Interviewer: The target is a Burkholderiales ATPase with chaperone activity, or possibly one domain of it: MTSEFQIDIPASFMALYVPPGKIKPTLGQRELAARYELCEDLANLLTEKAANMQFTLGITEELVLAQCEAGLLAEPAVVTPDEARWVVCRLAELLQWPMYQLLQSPAAHTAR

The starting binder is a nanobody, numbered sequentially along its chain: QVQLQESGGGLVQAGGSLRLSCTTSGFISGIFLMSWFRQAPGEEREFVGAILWLGGRTYYADSVKGRFTISRDNAKNTFYLQMNSLKTEDTAVYYCAAKAFSTESDLLVSYWGQGTQVTVSS

This is the structural model for those sequences.
């Protein structure tokens, strides 16, 4: 098979799977890429909805990001908590929003 | 009132195949992710796989990769889990689930099916 598979996985995503003091991820390249693709797809999917919520409802970017994180973690959760945080940080990057306060928000909406 | 309904479960010999279906009983606006989970007696619920509504990209747990395939038929509003090369370890109740964008200002909402039993005998 001669197909070329090129996925440039961000260091921030790889870090989710690299234990402290290690260099290599705990997942193989194919598995790591699959997790990254899911998380990147989720971030992109949420972009339009998050922007519309902020614009339409007049709520802060921080609150929109927190609601996205809670929704990702609500059952059924297809991402880990670390991945959910990564997704909303990536979402904030795509929207050019500040993101530090989101990392301190509790996952308050697990039953919604 | 919206519900997800699984069907296609049953008894099958190891090495055999089954196809599960998941349909909605009403309209769910804004679905973006459909997923399958399973739970064996006395165990925690386990992720099996998911399909992204737009684009159709699929994702699988390592334990089923290469044996299970998720697909959808938009004309029938149905999602499928094709299970091949079944093992006794695949015995569980299988659930479909969905995540959707809310139309009422909540960002995300979740729906669950009632489950269908799959039993794989040796």
């Amino acid at each position: 098979m001669t197909s070329e598979f090129q996925i440039d996985i961000p260091a921030s995503f790889m870090a989710l799977y690299v234990p402290p003091g290690k260099i290599k991820p705990t997942l193989g390249q194919r598995e790591l890429a699959a997790r990254y693709e899911l998380c990147e797809d989720l971030a992109n999917l949420l972009t339009e909805k998050a922007a519309n919520m902020q614009f339409t409802l007049g709520i802060t970017e921080e609150l929109v990001l927190a609601q996205c994180e809670a929704g990702l973690l609500a059952e059924p959760a297809v991402v880990t908590p670390d991945e959910a945080r990564w997704v909303v940080c990536r979402l904030a990057e795509l929207l050019q929003w500040p993101m530090y306060q989101l990392l301190q928000s509790p996952a308050a909406h697990t039953a919604r | 009132q919206v519900q997800l309904q699984e069907s296609g479960g049953g008894l099958v010999q190891a090495g055999g195949s089954l196809r599960l279906s998941c349909t909605t009983s009403g309209f769910i606006s804004g679905i973006f992710l459909m997923s399958w989970f399973r739970q064996a007696p006395g165990e925690e619920r386990e992720f099996v796989g998911a399909i992204l509504w737009l684009g159709g990209r699929t994702y699988y747990a390592d334990s089923v990769k290469g044996r299970f395939t998720i697909s959808r038929d938009n004309a029938k509003n149905t999602f499928y889990l094709q299970m091949n090369s079944l093992k006794t370890e695949d015995t569980a109740v299988y659930y479909c689930a969905a995540k959707a964008f809310s139309t009422e200002s909540d960002l995300l909402v979740s729906y669950w099916g009632q489950g269908t039993q799959v039993t794989v005998s040796s």

What is the site like?

Designer: It is mostly helical. The target offers hydrophobic side chains such as L38, L42, L45, L46 and M53, charged ones such as D41 and K49, and a loop from A74 to V78. Every structure and outcome here comes from computational prediction, with nothing measured in a lab. The starting nanobody has no reliable pose on the target.

Interviewer: What happens with L52G in the binder's CDR2 and L107Y in its CDR3?

Designer: Neither leucine has contacts that can be assigned, and predicted binding is about the same. The mutant also lacks a settled pose, so the start remains the running best.

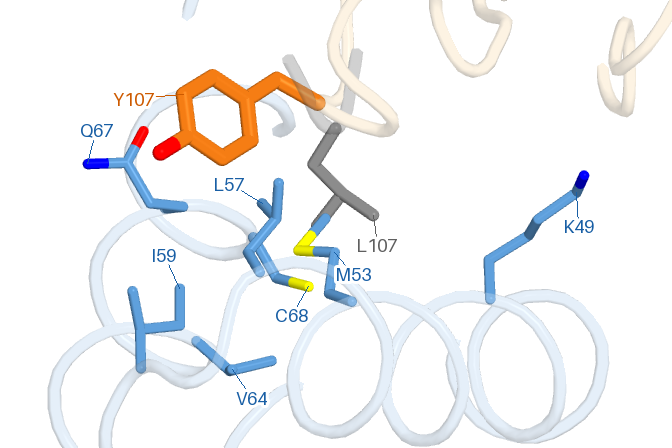
L107Y with target residues including K49, M53, Q67 and C68, the old side chain in gray, the new in orange and the target's in blue. In every panel, a dashed line is a polar contact in that particular model; only those that persist from model to model count as bonds in the text.

Interviewer: And L52R with S102D?

Designer: Again the original residues have no dependable contacts, and predicted binding is essentially unchanged. The two added charges leave the placement uncertain, and neither is kept.

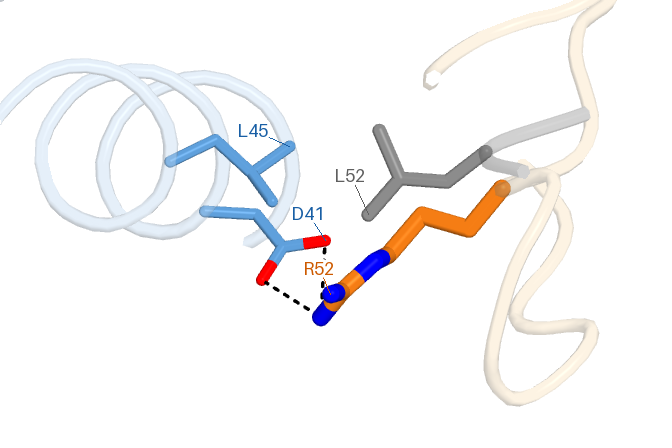
L52R with target residues D41 and L45.

Interviewer: What about L54E, in CDR2?

Designer: L54 has no known partner either. Predicted affinity rises, and this mutant becomes the running best. The nanobody now takes a defined pose, with E54 just grazing target L45. Glutamate may suit a largely exposed position better than leucine, but so faint a contact does not explain the gain.

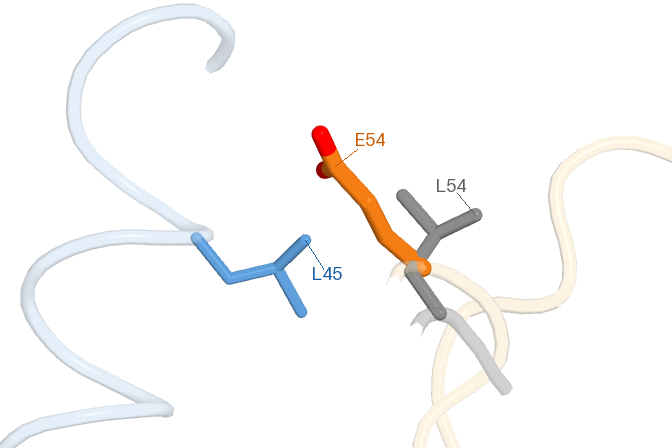
L54E with target residue L45.

Interviewer: How does Y59S fare?

Designer: Y59, in CDR2, rests against target L38 and hydrogen-bonds to target D41. The mutant is a poorer predicted binder, so tyrosine stays. The pose becomes uncertain, probably because serine is too short to reach those partners.

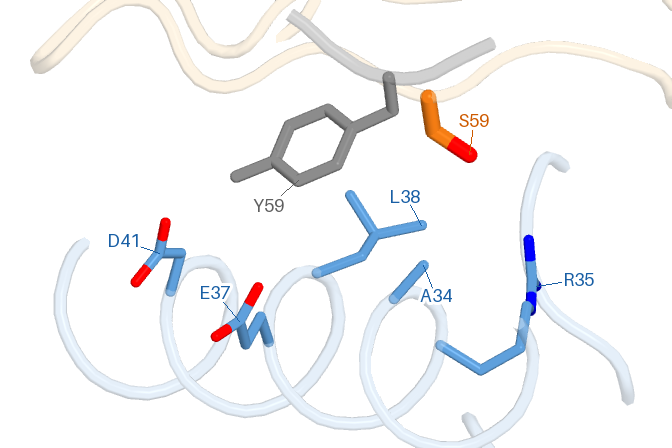
Y59S with target residues including E37, L38 and D41.

Interviewer: And Y59W?

Designer: This replaces the same tyrosine contacts with target L38 and D41, and predicted binding holds level. Tryptophan lies against target L38 and V78 without the hydrogen bond, while binder F37 leaves target V78 and binder D62 leaves target E31. Taken with serine, this suggests that a large ring matters more than the hydroxyl. The running best keeps Y59.

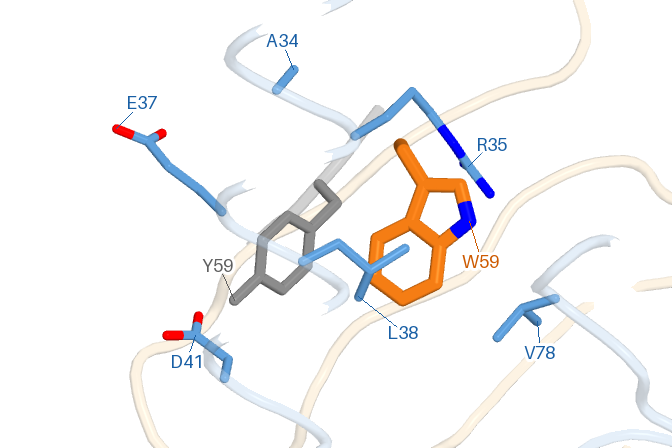
Y59W with target residues including L38, D41 and V78.

Interviewer: What do K99N and L107H do together in CDR3?

Designer: K99 hydrogen-bonds to the backbone of target G71 and A74, and L107 leans on target Q67. Predicted affinity falls sharply, and both substitutions are dropped. No trustworthy pose remains. Asparagine may lack the reach to meet that backbone, and histidine makes position 107 more polar, but their effects cannot be separated.

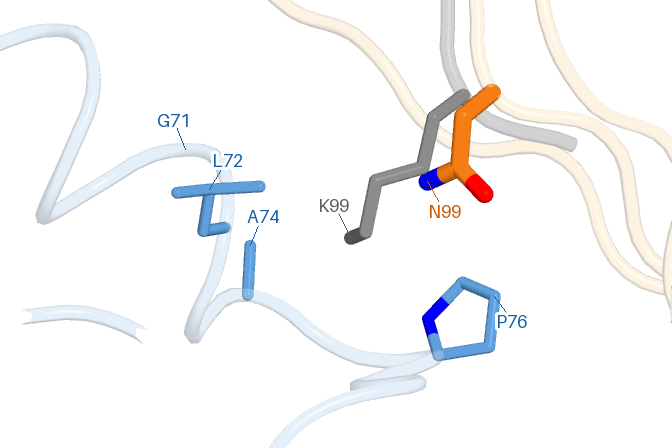
K99N with target residues G71, L72, A74 and P76.

Interviewer: What about F101Y with L107F?

Designer: F101, in CDR3, sits against target L46 and K49, and L107 against Q67. Predicted binding is about unchanged, so the pair is not carried forward. Y101 keeps those neighbours and hydrogen-bonds to the backbone of target L45, while F107 adds target K49, M53 and C68. Binder K65 also comes near target R30, and repulsion between these positive charges might offset the added contacts.

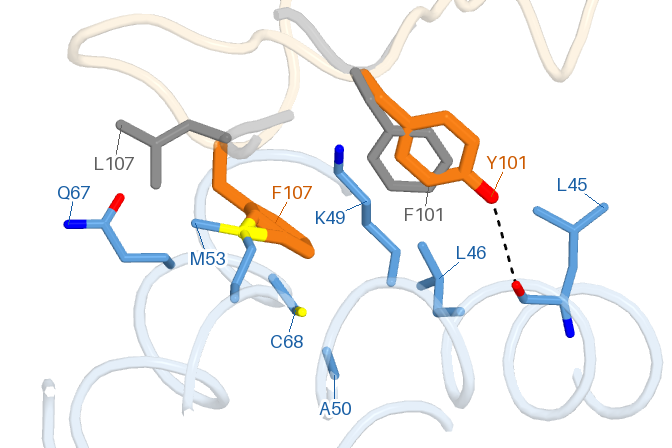
F101Y and L107F with target residues including L45, K49, M53 and Q67.

Interviewer: And D106H with S110Y?

Designer: Both are in CDR3, where D106 lies against target M53 and S110 brushes target A74 and E75. The modelled interaction gets much weaker, and neither is kept. The mutant cannot be placed reliably. Losing a negative charge or adding bulk beside the target loop could be responsible, but the contacts cannot say.

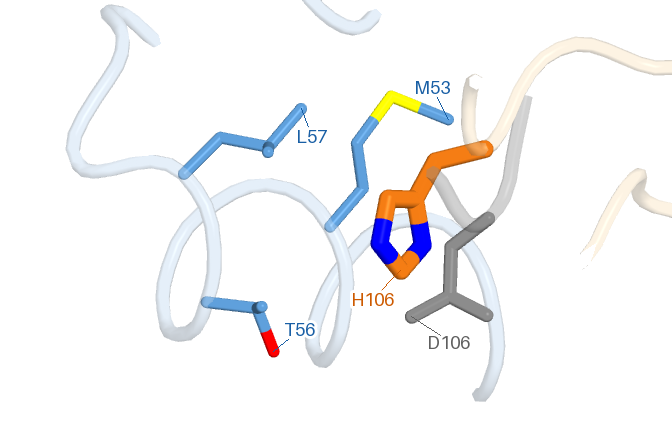
D106H with target residues M53, T56 and L57.

Interviewer: What does G55N do?

Designer: G55, in CDR2, makes no consistent contact with the target. The mutant is predicted to bind more tightly, so N55 joins E54 in the running best. Asparagine hydrogen-bonds to target D41, and its amide is a natural donor for a carboxylate. Binder L107 also gains contact with target K49, M53 and C68, so the new bond may help seat the whole nanobody.

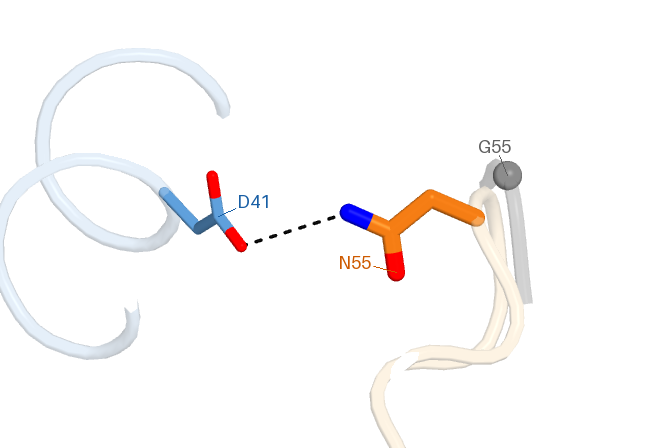
G55N with target residue D41.

Interviewer: How about L52H with K99L?

Designer: L52 rests on target D41, and K99 now hydrogen-bonds to the backbone of target G71, A74 and P76. Predicted binding is greatly reduced, and the pair is discarded. H52 lies against target L45, while L99 only skims target L42, G71 and L72. Binder F32 picks up target L46 and binder F101 picks up M53, but L107 loses its hold on K49, M53 and C68. A leucine side chain cannot donate hydrogen bonds, which is a plausible cause, though H52 may contribute.

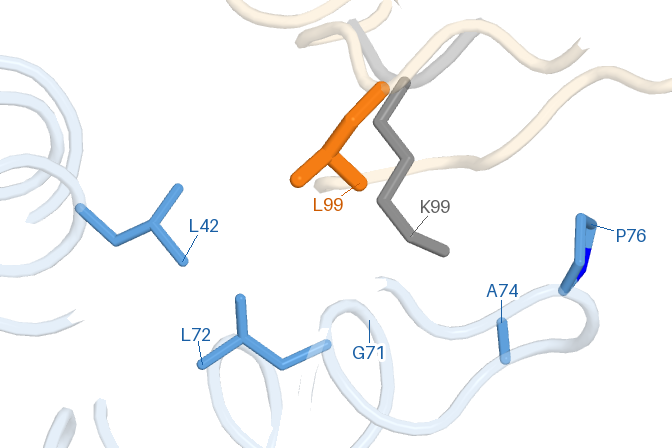
K99L with target residues L42, G71, L72, A74 and P76.

Interviewer: And L107F by itself?

Designer: L107 nestles against target K49, M53 and C68. Predicted affinity hardly moves, and leucine stays. Phenylalanine touches target M53 and L57, apparently exchanging one set of nonpolar contacts for a comparable one.

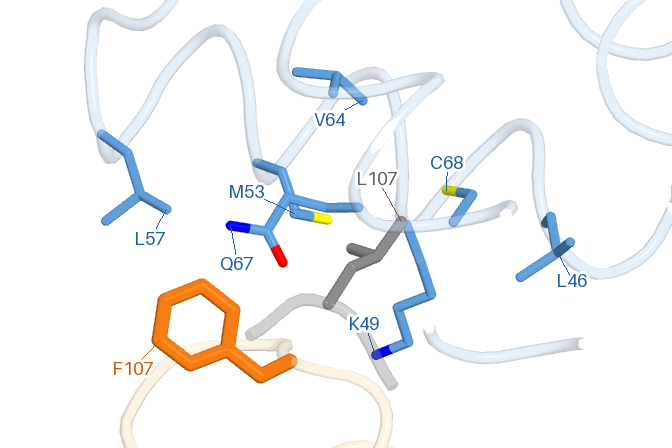
L107F with target residues including K49, M53, L57 and C68.

Interviewer: What happens with N55H?

Designer: N55 carries a hydrogen bond to target D41. The mutant is about as good a predicted binder, and the running best retains asparagine. Histidine finds no steady partner, and binder L107 loses target K49 and C68. The contacts do not explain this tolerance, which casts doubt on the hydrogen bond as the reason for the G55N gain. Perhaps replacing a flexible glycine matters more.

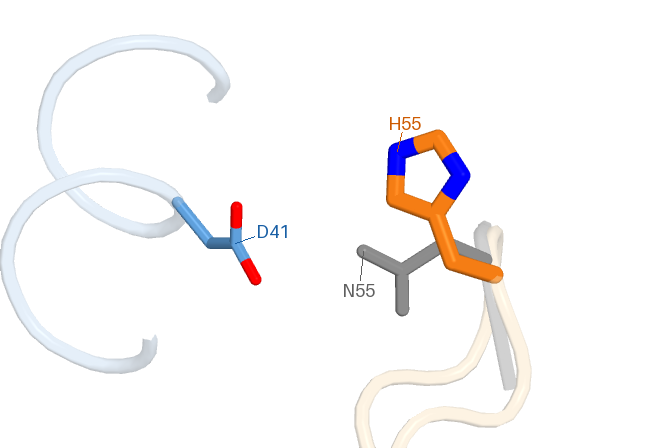
N55H with target residue D41.

Interviewer: What about A97V?

Designer: A97, at the base of CDR3, touches target P76. The mutant is predicted to bind more weakly, so alanine stays. Valine still meets P76, but binder K99 loses its hydrogen bond to the backbone of target G71. The branched side chain may disturb the close fit against that loop.

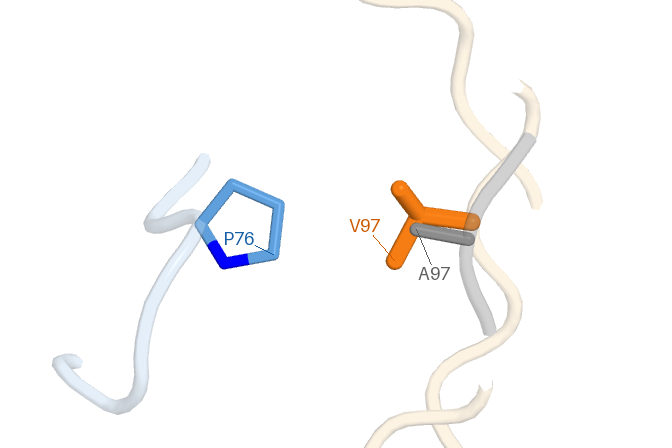
A97V with target residue P76.

Interviewer: And S105G?

Designer: S105, in CDR3, has only glancing contact with target Q67. Predicted binding stays much the same, and the substitution is not kept. Glycine grazes Q67 too, suggesting that the serine side chain contributes little.

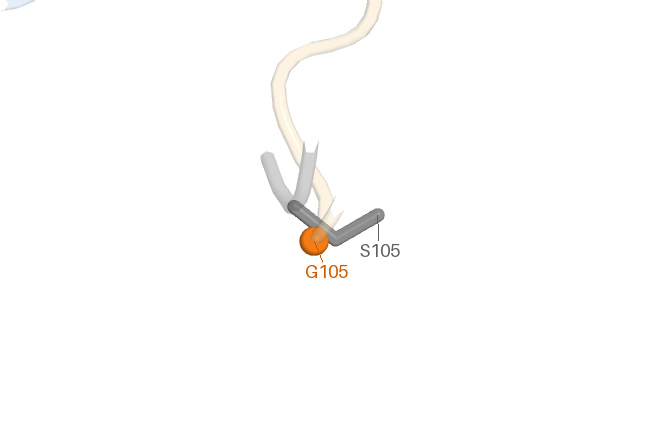
S105G, with no target residue near enough to be drawn.

Interviewer: How does T103N fare?

Designer: T103, also in CDR3, lightly brushes target K49. The modelled interaction is about as strong as before, so threonine remains. N103 has no consistent partner. Binder Y59 gains packing against target D41, while binder F32 loses L42, L107 loses K49, and N55 loses its bond to D41. That again suggests the N55 hydrogen bond is dispensable.

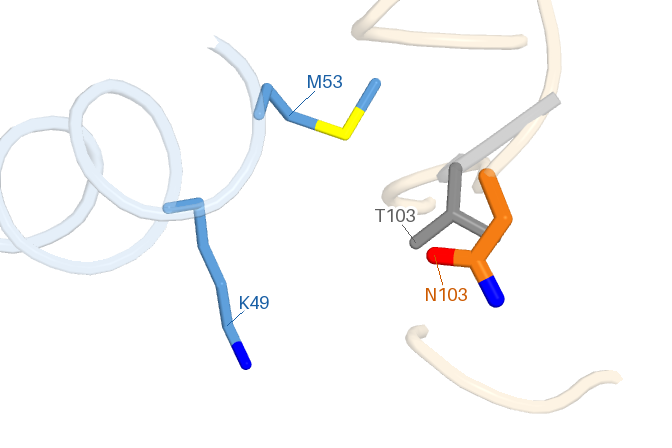
T103N with target residues K49 and M53.

Interviewer: What about F101Y with S105I?

Designer: F101 now lies against target L45, L46 and K49, while S105 only just reaches Q67. Predicted affinity rises greatly, and the mutant becomes the running best. Y101 hydrogen-bonds to the backbone of target L45 and rests on K49, and I105 fits against target L63 and Q67. Elsewhere, binder F32 gains target L46, binder L108 loses target L72, and binder K65 approaches target R30. Isoleucine plausibly covers nonpolar surface that serine and glycine cannot. F101Y brings no predicted gain alongside L107F, but neither it nor S105I appears alone, so the credit belongs to the pair.

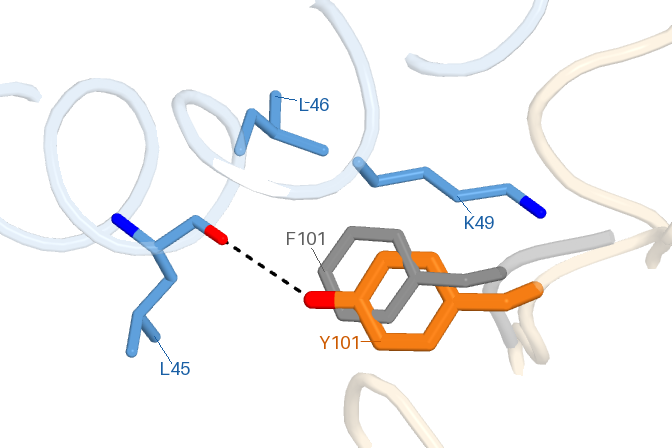
F101Y with target residues L45, L46 and K49.

Interviewer: Which design is best overall?

Designer: The one carrying L54E, G55N, F101Y and S105I. It is a far better predicted binder than the start, although confidence in its modelled interface is only moderate. Its sequence is: QVQLQESGGGLVQAGGSLRLSCTTSGFISGIFLMSWFRQAPGEEREFVGAILWENGRTYYADSVKGRFTISRDNAKNTFYLQMNSLKTEDTAVYYCAAKAYSTEIDLLVSYWGQGTQVTVSS

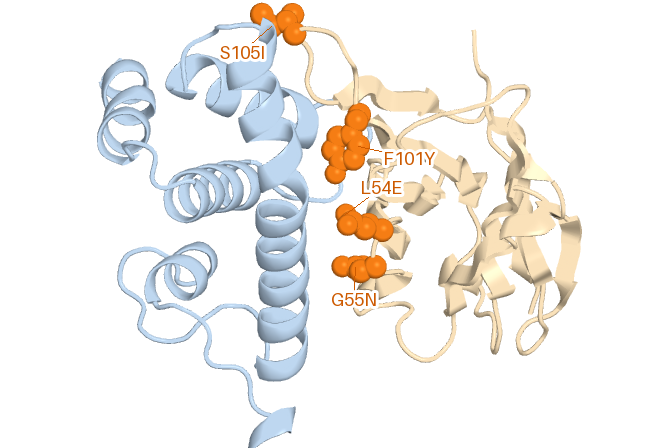
The whole final complex, with the target pale blue, the binder pale orange and the side chains that differ from the start as orange spheres.

Interviewer: What does this target want from a binder?

Designer: The predictions favor nonpolar cover along its helices, with hydrogen bonds alongside. Binder F32 and L52 cover target L42 and L45, while R57 forms a salt bridge with target D41. Position 59 wants a large aromatic ring against target L38. In CDR3, the favored pairing is tyrosine at 101, reaching the backbone of target L45, with isoleucine at 105 against L63 and Q67. Either leucine or phenylalanine serves at 107, beside target M53. In CDR2, glutamate is preferred to leucine at 54, and asparagine to glycine at 55, where histidine does about as well.

At the target loop, the predictions favor a long hydrogen-bond donor, lysine, at 99 and a small side chain at 97. The binder's framework supports them, with F37, F47 and W112 lying against the loop and R45 forming a salt bridge with target E75, though no mutant probes these.

They disfavor shrinking 59 to serine or enlarging 97 to valine. They also weigh heavily against both pairs that replace K99, and against D106H with S110Y. Extra contacts alone do not guarantee tighter predicted binding, so a substitution is best judged by what happens across the whole interface.